Interviewer: The target is a bacterial DUF86 domain-containing protein, and the site is a mostly helical surface with adjoining loops.

Its sequence is: MPRDFKEYLVDILQTARSIQNFVSDMTYDDFIADEKTVFAVIQGFEIIGEAAKNIPKDITDIYPEIDWSAMSKMRDLLIHHYFGIQHSIIWETIKKRIPLLIEKLPEILKDYGSE

The starting 74-residue minibinder is: SEAEEATAYLAKKLFDNEGWNLLLDGYLVLYKEGPAGIEKARELKKALVDRYDDPEIKKAARIVFDDFIKQAEQ

The predicted pose of the binder on its target:
Amino acid sequence: MPRDFKEYLVDILQTARSIQNFVSDMTYDDFIADEKTVFAVIQGFEIIGEAAKNIPKDITDIYPEIDWSAMSKMRDLLIHHYFGIQHSIIWETIKKRIPLLIEKLPEILKDYGSE
Amino acid sequence: SEAEEATAYLAKKLFDNEGWNLLLDGYLVLYKEGPAGIEKARELKKALVDRYDDPEIKKAARIVFDDFIKQAEQ
């Protein structure tokens, strides 16, 4: 069966919560020194970005505070490391955008009869 | 380094989605096209610089994009 868009929203939310948990008591210097955590966060951003590509435009248009296109772009950058992406870009994404996903996605899911 | 500090500063200051996307597009065009993407990267640099009135944001944007372009030339 084709996946319901709500399943993609759940994937994004669960992954965002995992990322926040992975780094919750870290400084930036702690983060860049912890290669396992950096790899886990990168994998999480890839999951989020891929799931975001499957959210219908009808949904993304009515929740523009979430930067759906940036999630896709971040995934594309992280898969390909030609120029390298600086850890500060990854870190600021964690600090600024992950909390917004955790705050807003449950509200969207509730609007569409989420579990 | 100066480029790393400018990137960190810029990343903190770009809360708006449009500015953030211009920054990511700069990375992507140089990733995808390498040296062939340099002219597009210069267009993205100008767009990002012109988007803000704050001279510190303009300065950081120039440093970051000039570093992108320098790396692509190597």

How do they meet?

Designer: The binder's first helix lies against target Gln86, Ile89, Glu92 and Lys96, while its second covers target Lys73, Leu77 and their neighbours. All structures and binding effects here are computed, not measured in a laboratory.

Interviewer: Could glutamine in place of Lys12 and tyrosine in place of Trp20 boost affinity?

Designer: Lys12 touches target Glu92 and makes a backbone hydrogen bond with Lys96; Trp20 rests on target Ile89 and Arg97. Predicted binding stays level, so the start remains the working design. The Glu92 and Ile89 contacts go, but Tyr20 reaches target Ala70 and hydrogen-bonds to Thr93, perhaps compensating.

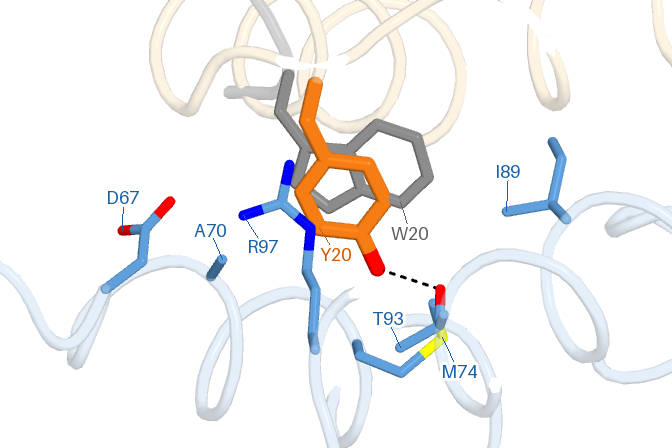
Tyrosine (orange) in place of Trp20 (gray), with target Ala70, Thr93 and Arg97 (blue). Dashes in these pictures mark polar contacts in a single prediction; the description keeps to bonds found in a majority of the models.

Interviewer: Should arginine in place of Glu4 and serine in place of Ala11 go into affinity maturation?

Designer: In the first helix, Glu4 grazes target Gln86, and Ala11 nestles against target Ile89 and Glu92. The pair seems to undermine predicted binding, so no. No reliable pose emerges to show why.

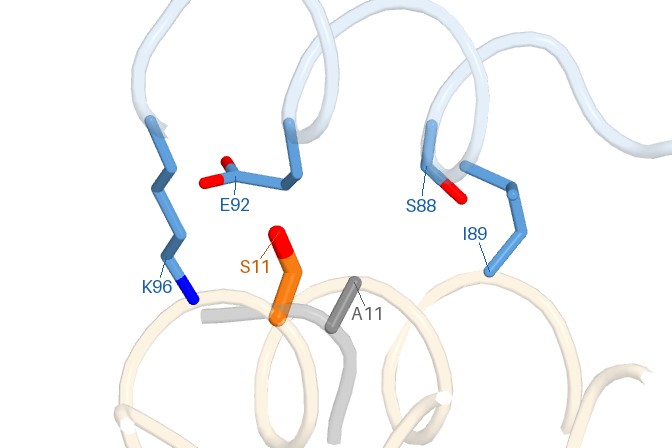
Serine in place of Ala11, overlaid on the earlier pose, near target Ile89 and Glu92.

Interviewer: Are asparagine in place of Lys12 and glutamate in place of binder Asp67 favourable?

Designer: Lys12 meets target Glu92 and Lys96; binder Asp67 has no lasting contact. The prediction is unfavourable. The variant's placement is uncertain, leaving the cause open.

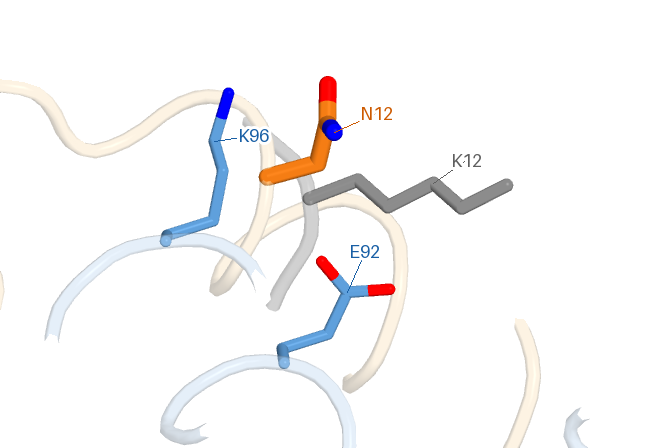
Asparagine in place of Lys12, near target Glu92 and Lys96.

Interviewer: With phenylalanine in place of both Leu23 and Tyr31, is the binder a weaker or stronger partner?

Designer: In the second helix, Leu23 brushes target Ile89, and Tyr31 leans on and hydrogen-bonds to target His80. Neither, the model suggests. Phe23 sits against target Ile89 and Phe31 against target Leu77 and Ile85, so nonpolar contact may offset the lost bond.

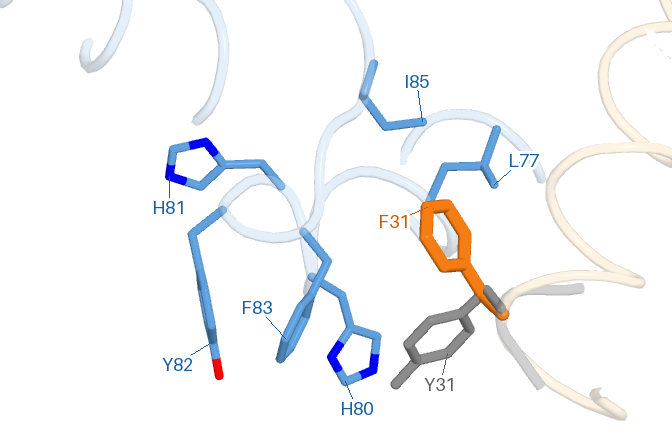
Phenylalanine in place of Tyr31, near target Leu77, His80 and Ile85.

Interviewer: Would a variant with glutamine in place of Ala8 and histidine in place of Tyr31 outcompete the working design?

Designer: Ala8 skims target Ser88, while Tyr31 holds target His80. The variant is expected to lose. Without a dependable pose, neither swap can be blamed.

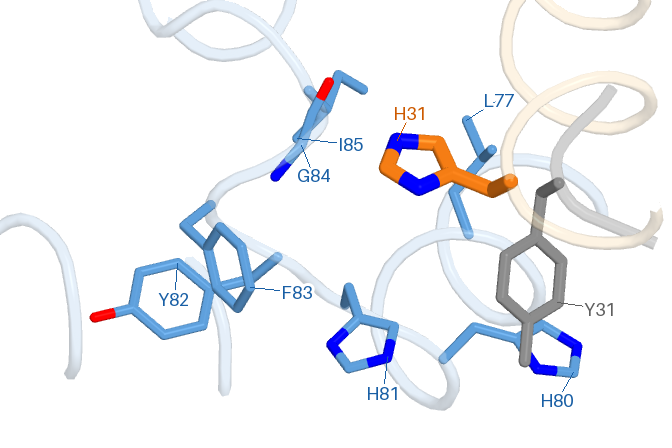
Histidine in place of Tyr31, near target Leu77 and His80.

Interviewer: Could histidine in place of Asn21 and phenylalanine in place of Ala72 boost binding?

Designer: Asn21 hydrogen-bonds to target Asp67, Ser69 and Lys73; Ala72 has no steady partner. Computed binding stays about level. His21 keeps two bonds and adds packing, possibly balancing contacts lost by binder Ala11 and Asn17.

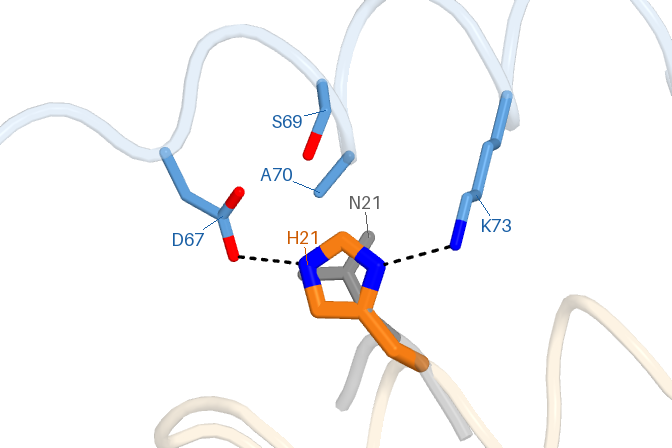
Histidine in place of Asn21, near target Asp67, Ser69 and Lys73.

Interviewer: Should tyrosine in place of Thr7 and arginine in place of Lys13 go forward?

Designer: Thr7 hydrogen-bonds to target Gln86 and touches Ile89; Lys13 hardly reaches target Lys96. No, modelled binding weakens. The ring may be too bulky, though no trustworthy pose confirms that.

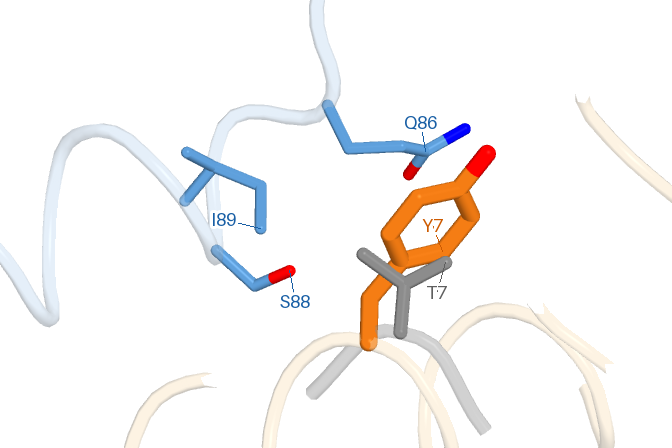
Tyrosine in place of Thr7, near target Gln86 and Ile89.

Interviewer: Are glutamate in place of Asn17 and glutamine in place of Tyr31 favourable?

Designer: Asn17 hydrogen-bonds to target Arg97 and the Pro64 backbone and touches Asp67; Tyr31 engages target His80. The prediction is strongly unfavourable. Glutamate might repel target Asp67, but the geometry is unresolved.

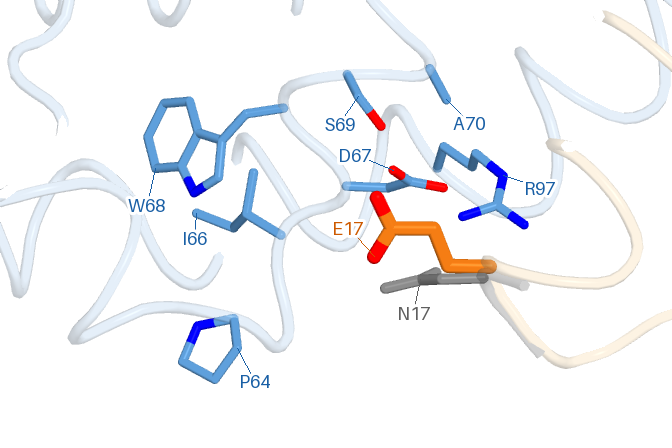
Glutamate in place of Asn17, overlaid on the earlier pose, near target Asp67 and Arg97.

Interviewer: Do serine in place of Thr7 and isoleucine in place of Ala11 make a weaker or stronger partner?

Designer: Both original residues lie against target Ile89. Weaker, the model suggests. Isoleucine could crowd a space that suits alanine, although no clear pose supports this.

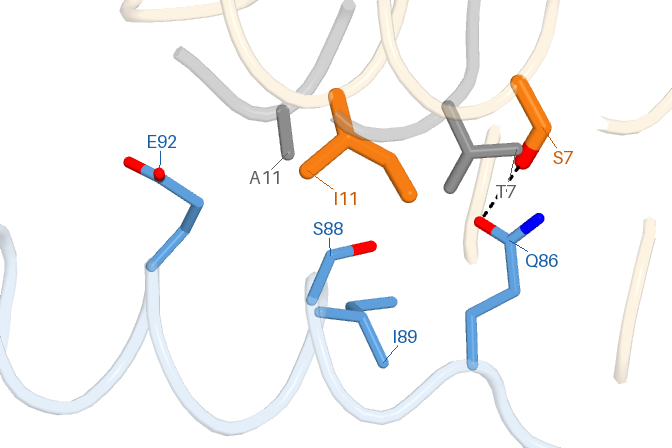
Isoleucine in place of Ala11 and serine in place of Thr7, near target Gln86, Ile89 and Glu92.

Interviewer: Would aspartate in place of Ala11 and lysine in place of Asn17 beat the working design?

Designer: Ala11 adjoins target Glu92, and Asn17 bonds to target Arg97. This variant is predicted to lose. Each new charge might face a like charge, but the arrangement is uncertain.

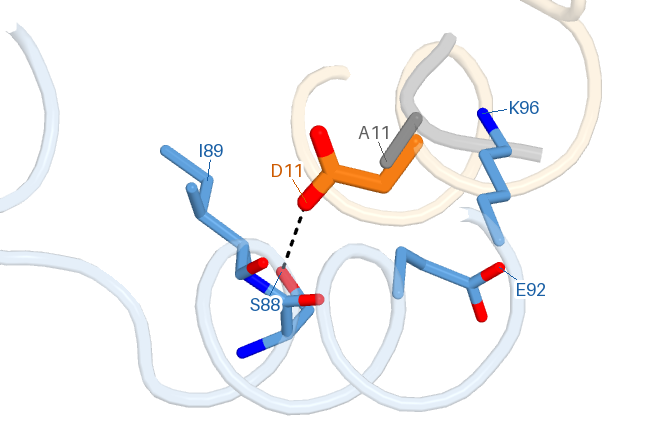
Aspartate in place of Ala11, near target Glu92 and Lys96.

Interviewer: Could lysine in place of Tyr31 and leucine in place of Ala41 boost affinity?

Designer: Tyr31 contacts target His80; Ala41, in the third helix, has no stable contact. Yes, predicted binding rises greatly, and this becomes the working design. Lys31 hydrogen-bonds to the backbone of target Asp76, Leu77 and Ile79. Its positive tip plausibly suits carbonyl oxygens exposed at that helix's end. Leu41 stays off the interface, though it may contribute indirectly.

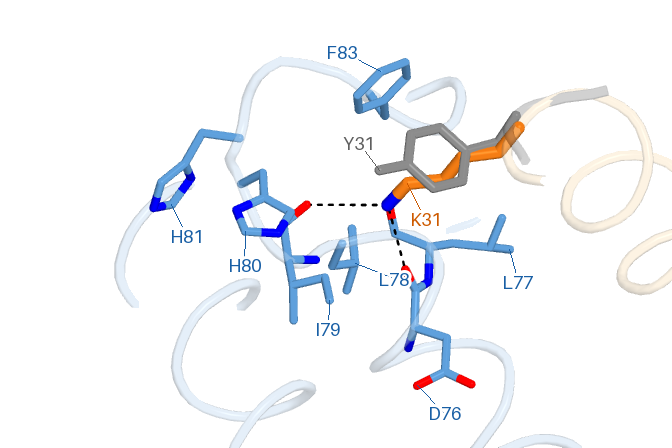
Lysine in place of Tyr31, near target Asp76, Leu77 and Ile79.

Interviewer: Should alanine in place of Glu5 and aspartate in place of Phe15 go into maturation?

Designer: Glu5 has no regular target partner; Phe15, in a loop, rests against target Lys96. Yes, computed binding improves, and both are kept. Asp15 forms a salt bridge with that lysine, and binder Leu14 gains a backbone bond to it. Charge pairing may serve better here than aromatic packing.

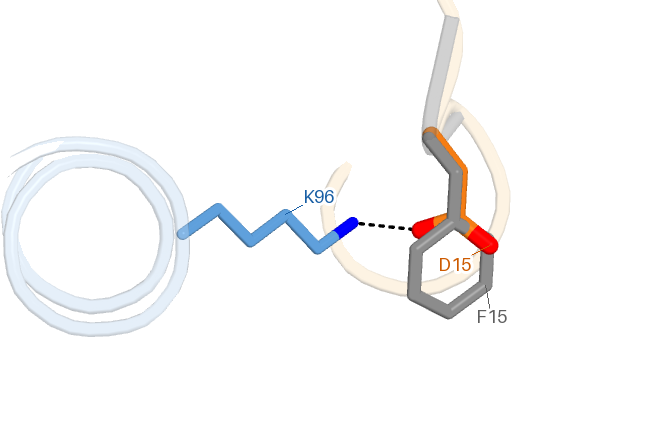
Aspartate in place of Phe15, beside target Lys96.

Interviewer: Are methionine in place of Tyr27 and arginine in place of Gln71 favourable?

Designer: Tyr27 covers target Leu77, Ile85 and Ile89; Gln71 lies off the interface. The prediction is favourable, so both join the working design. Met27 retains target Leu77 and Ile89, Arg71 finds no steady partner, and binder Leu14 loses its bond. Flexible methionine might fit this nonpolar patch better, but the contacts don't explain the gain.

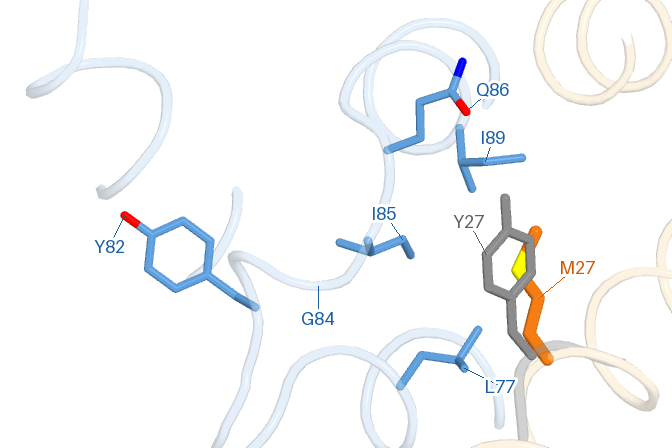
Methionine in place of Tyr27, near target Leu77, Ile85 and Ile89.

Interviewer: Is the variant with valine in place of Thr7 and lysine in place of Arg42 weaker or stronger?

Designer: Thr7 now rests against target Gln86 and Ile89; Arg42 makes no consistent contact. Much weaker, by prediction. Threonine's hydroxyl may matter, since valine is similarly shaped, but no convincing pose settles it.

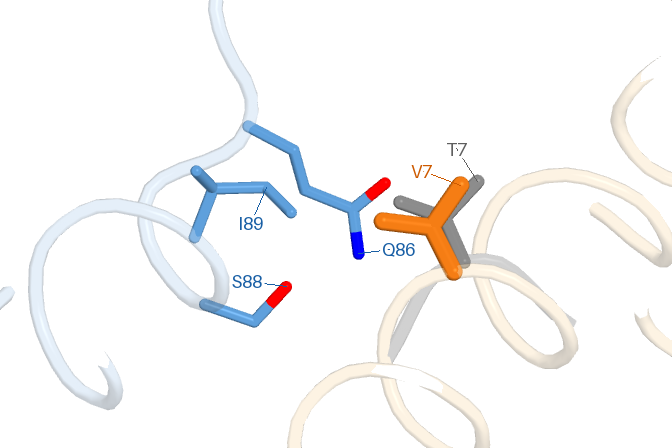
Valine in place of Thr7, overlaid on the earlier pose, near target Gln86 and Ile89.

Interviewer: Would glutamine in place of Leu14 and arginine in place of Asn17 outcompete the working design?

Designer: Leu14 grazes target Lys96 and Arg97; Asn17 touches target Asp67 and bonds to Arg97. The variant is expected to lose. Gln14 makes a backbone bond with target Lys96, and Arg17 pairs with target Asp67. However, binder Asp15 loses its salt bridge and Asn21 its bond to target Ser69, which may outweigh those gains.

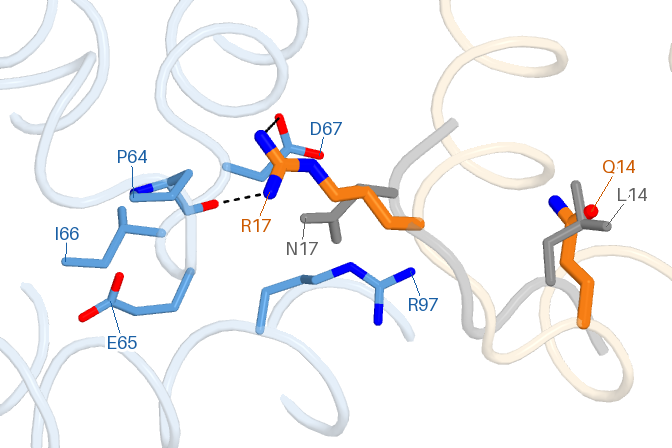
Arginine in place of Asn17 and glutamine in place of Leu14, near target Pro64, Asp67 and Arg97.

Interviewer: Could methionine in place of Lys12 and serine in place of Asp25 boost binding?

Designer: Lys12 touches target Glu92 and Lys96; Asp25 forms a salt bridge with target Lys73. No, modelled binding falls sharply. Met12 keeps only the backbone bond, and Ser25 scarcely reaches Lys73. The broken bridge is the likelier cause, since the Gln12 variant shed the same Glu92 contact and stayed level.

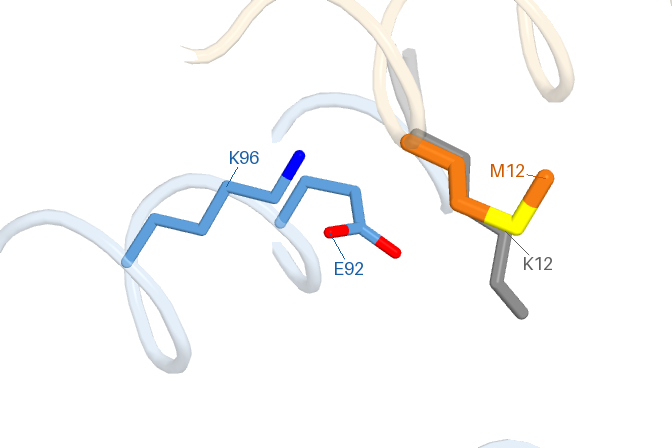
Methionine in place of Lys12, near target Glu92 and Lys96.

Interviewer: Should valine in place of Leu24 and isoleucine in place of Leu28 go forward?

Designer: Both leucines press against target Lys73 and Leu77, also reaching Ala70 and Asp76 respectively. No, predicted binding suffers badly. Val24 makes only faint contact, Ile28 misses target Asp76, and binder Asn21 loses hydrogen bonds. Side chains branching near the backbone probably lack leucine's reach.

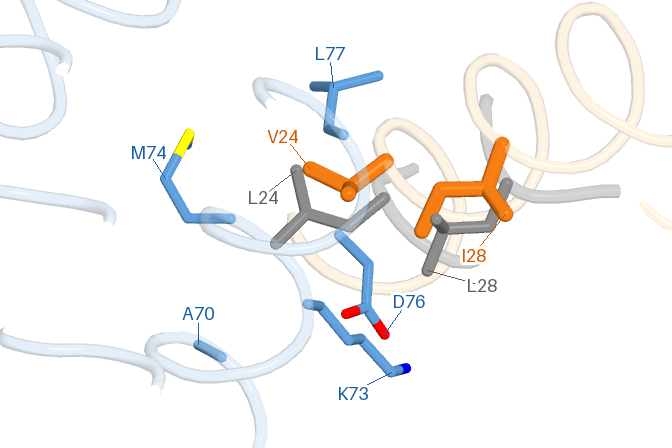
Isoleucine in place of Leu28 and valine in place of Leu24, near target Lys73 and Leu77.

Interviewer: Are aspartate in place of Thr7 and tryptophan in place of Leu14 favourable?

Designer: Thr7 meets target Gln86 and Ile89; Leu14 skims target Lys96 and Arg97. The prediction is strongly unfavourable. Asp7 gains a hydrogen bond to target Gln86 while binder Glu4 loses one, and Trp14 stays peripheral. Charge beside nonpolar Ile89 may be costly, though the contacts hardly explain so large a drop.

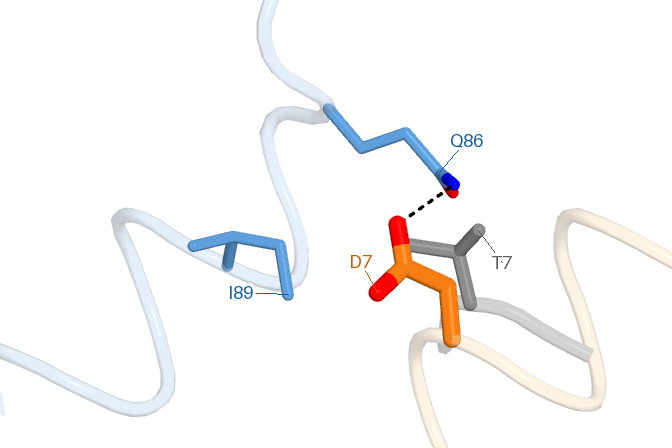
Aspartate in place of Thr7, near target Gln86 and Ile89.

Interviewer: Which design comes out best overall?

Designer: The one carrying Ala5, Asp15, Met27, Lys31, Leu41 and Arg71, predicted to bind far better than the start, with a confidently modelled interface.

Its sequence is: SEAEAATAYLAKKLDDNEGWNLLLDGMLVLKKEGPAGIEKLRELKKALVDRYDDPEIKKAARIVFDDFIKRAEQ

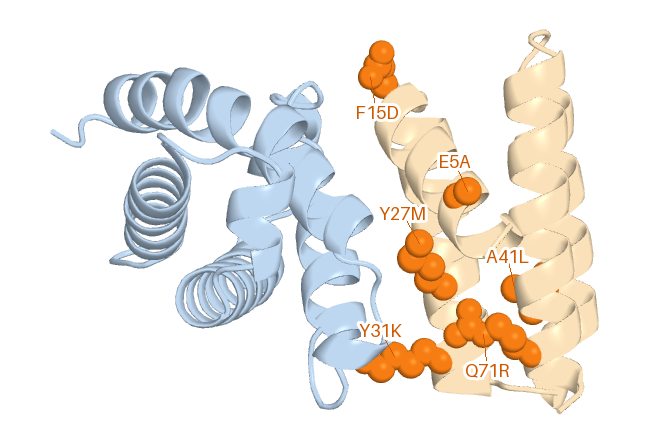
The final complex, with the target pale blue, the binder pale orange and changed side chains as orange spheres.

Interviewer: What does this target want from a binder?

Designer: The predictions favour a nonpolar core of binder Trp20, Leu24, Met27 and Leu28 across target Leu77 and Ile89. Around it, they favour acids at binder positions 15 and 25 for target Lys96 and Lys73, lysine at 31 for the target backbone, and Lys32 pairing with target Asp76. They also favour keeping the binder's small Thr7 and Ala11 and its neutral, polar Asn17 and Asn21.

Because the swaps come in pairs, single-residue preferences remain inferences. Still, the predictions argue against replacing Thr7, enlarging Ala11, putting charge at 17, removing the acid at 25, or trading the core leucines for beta-branched residues.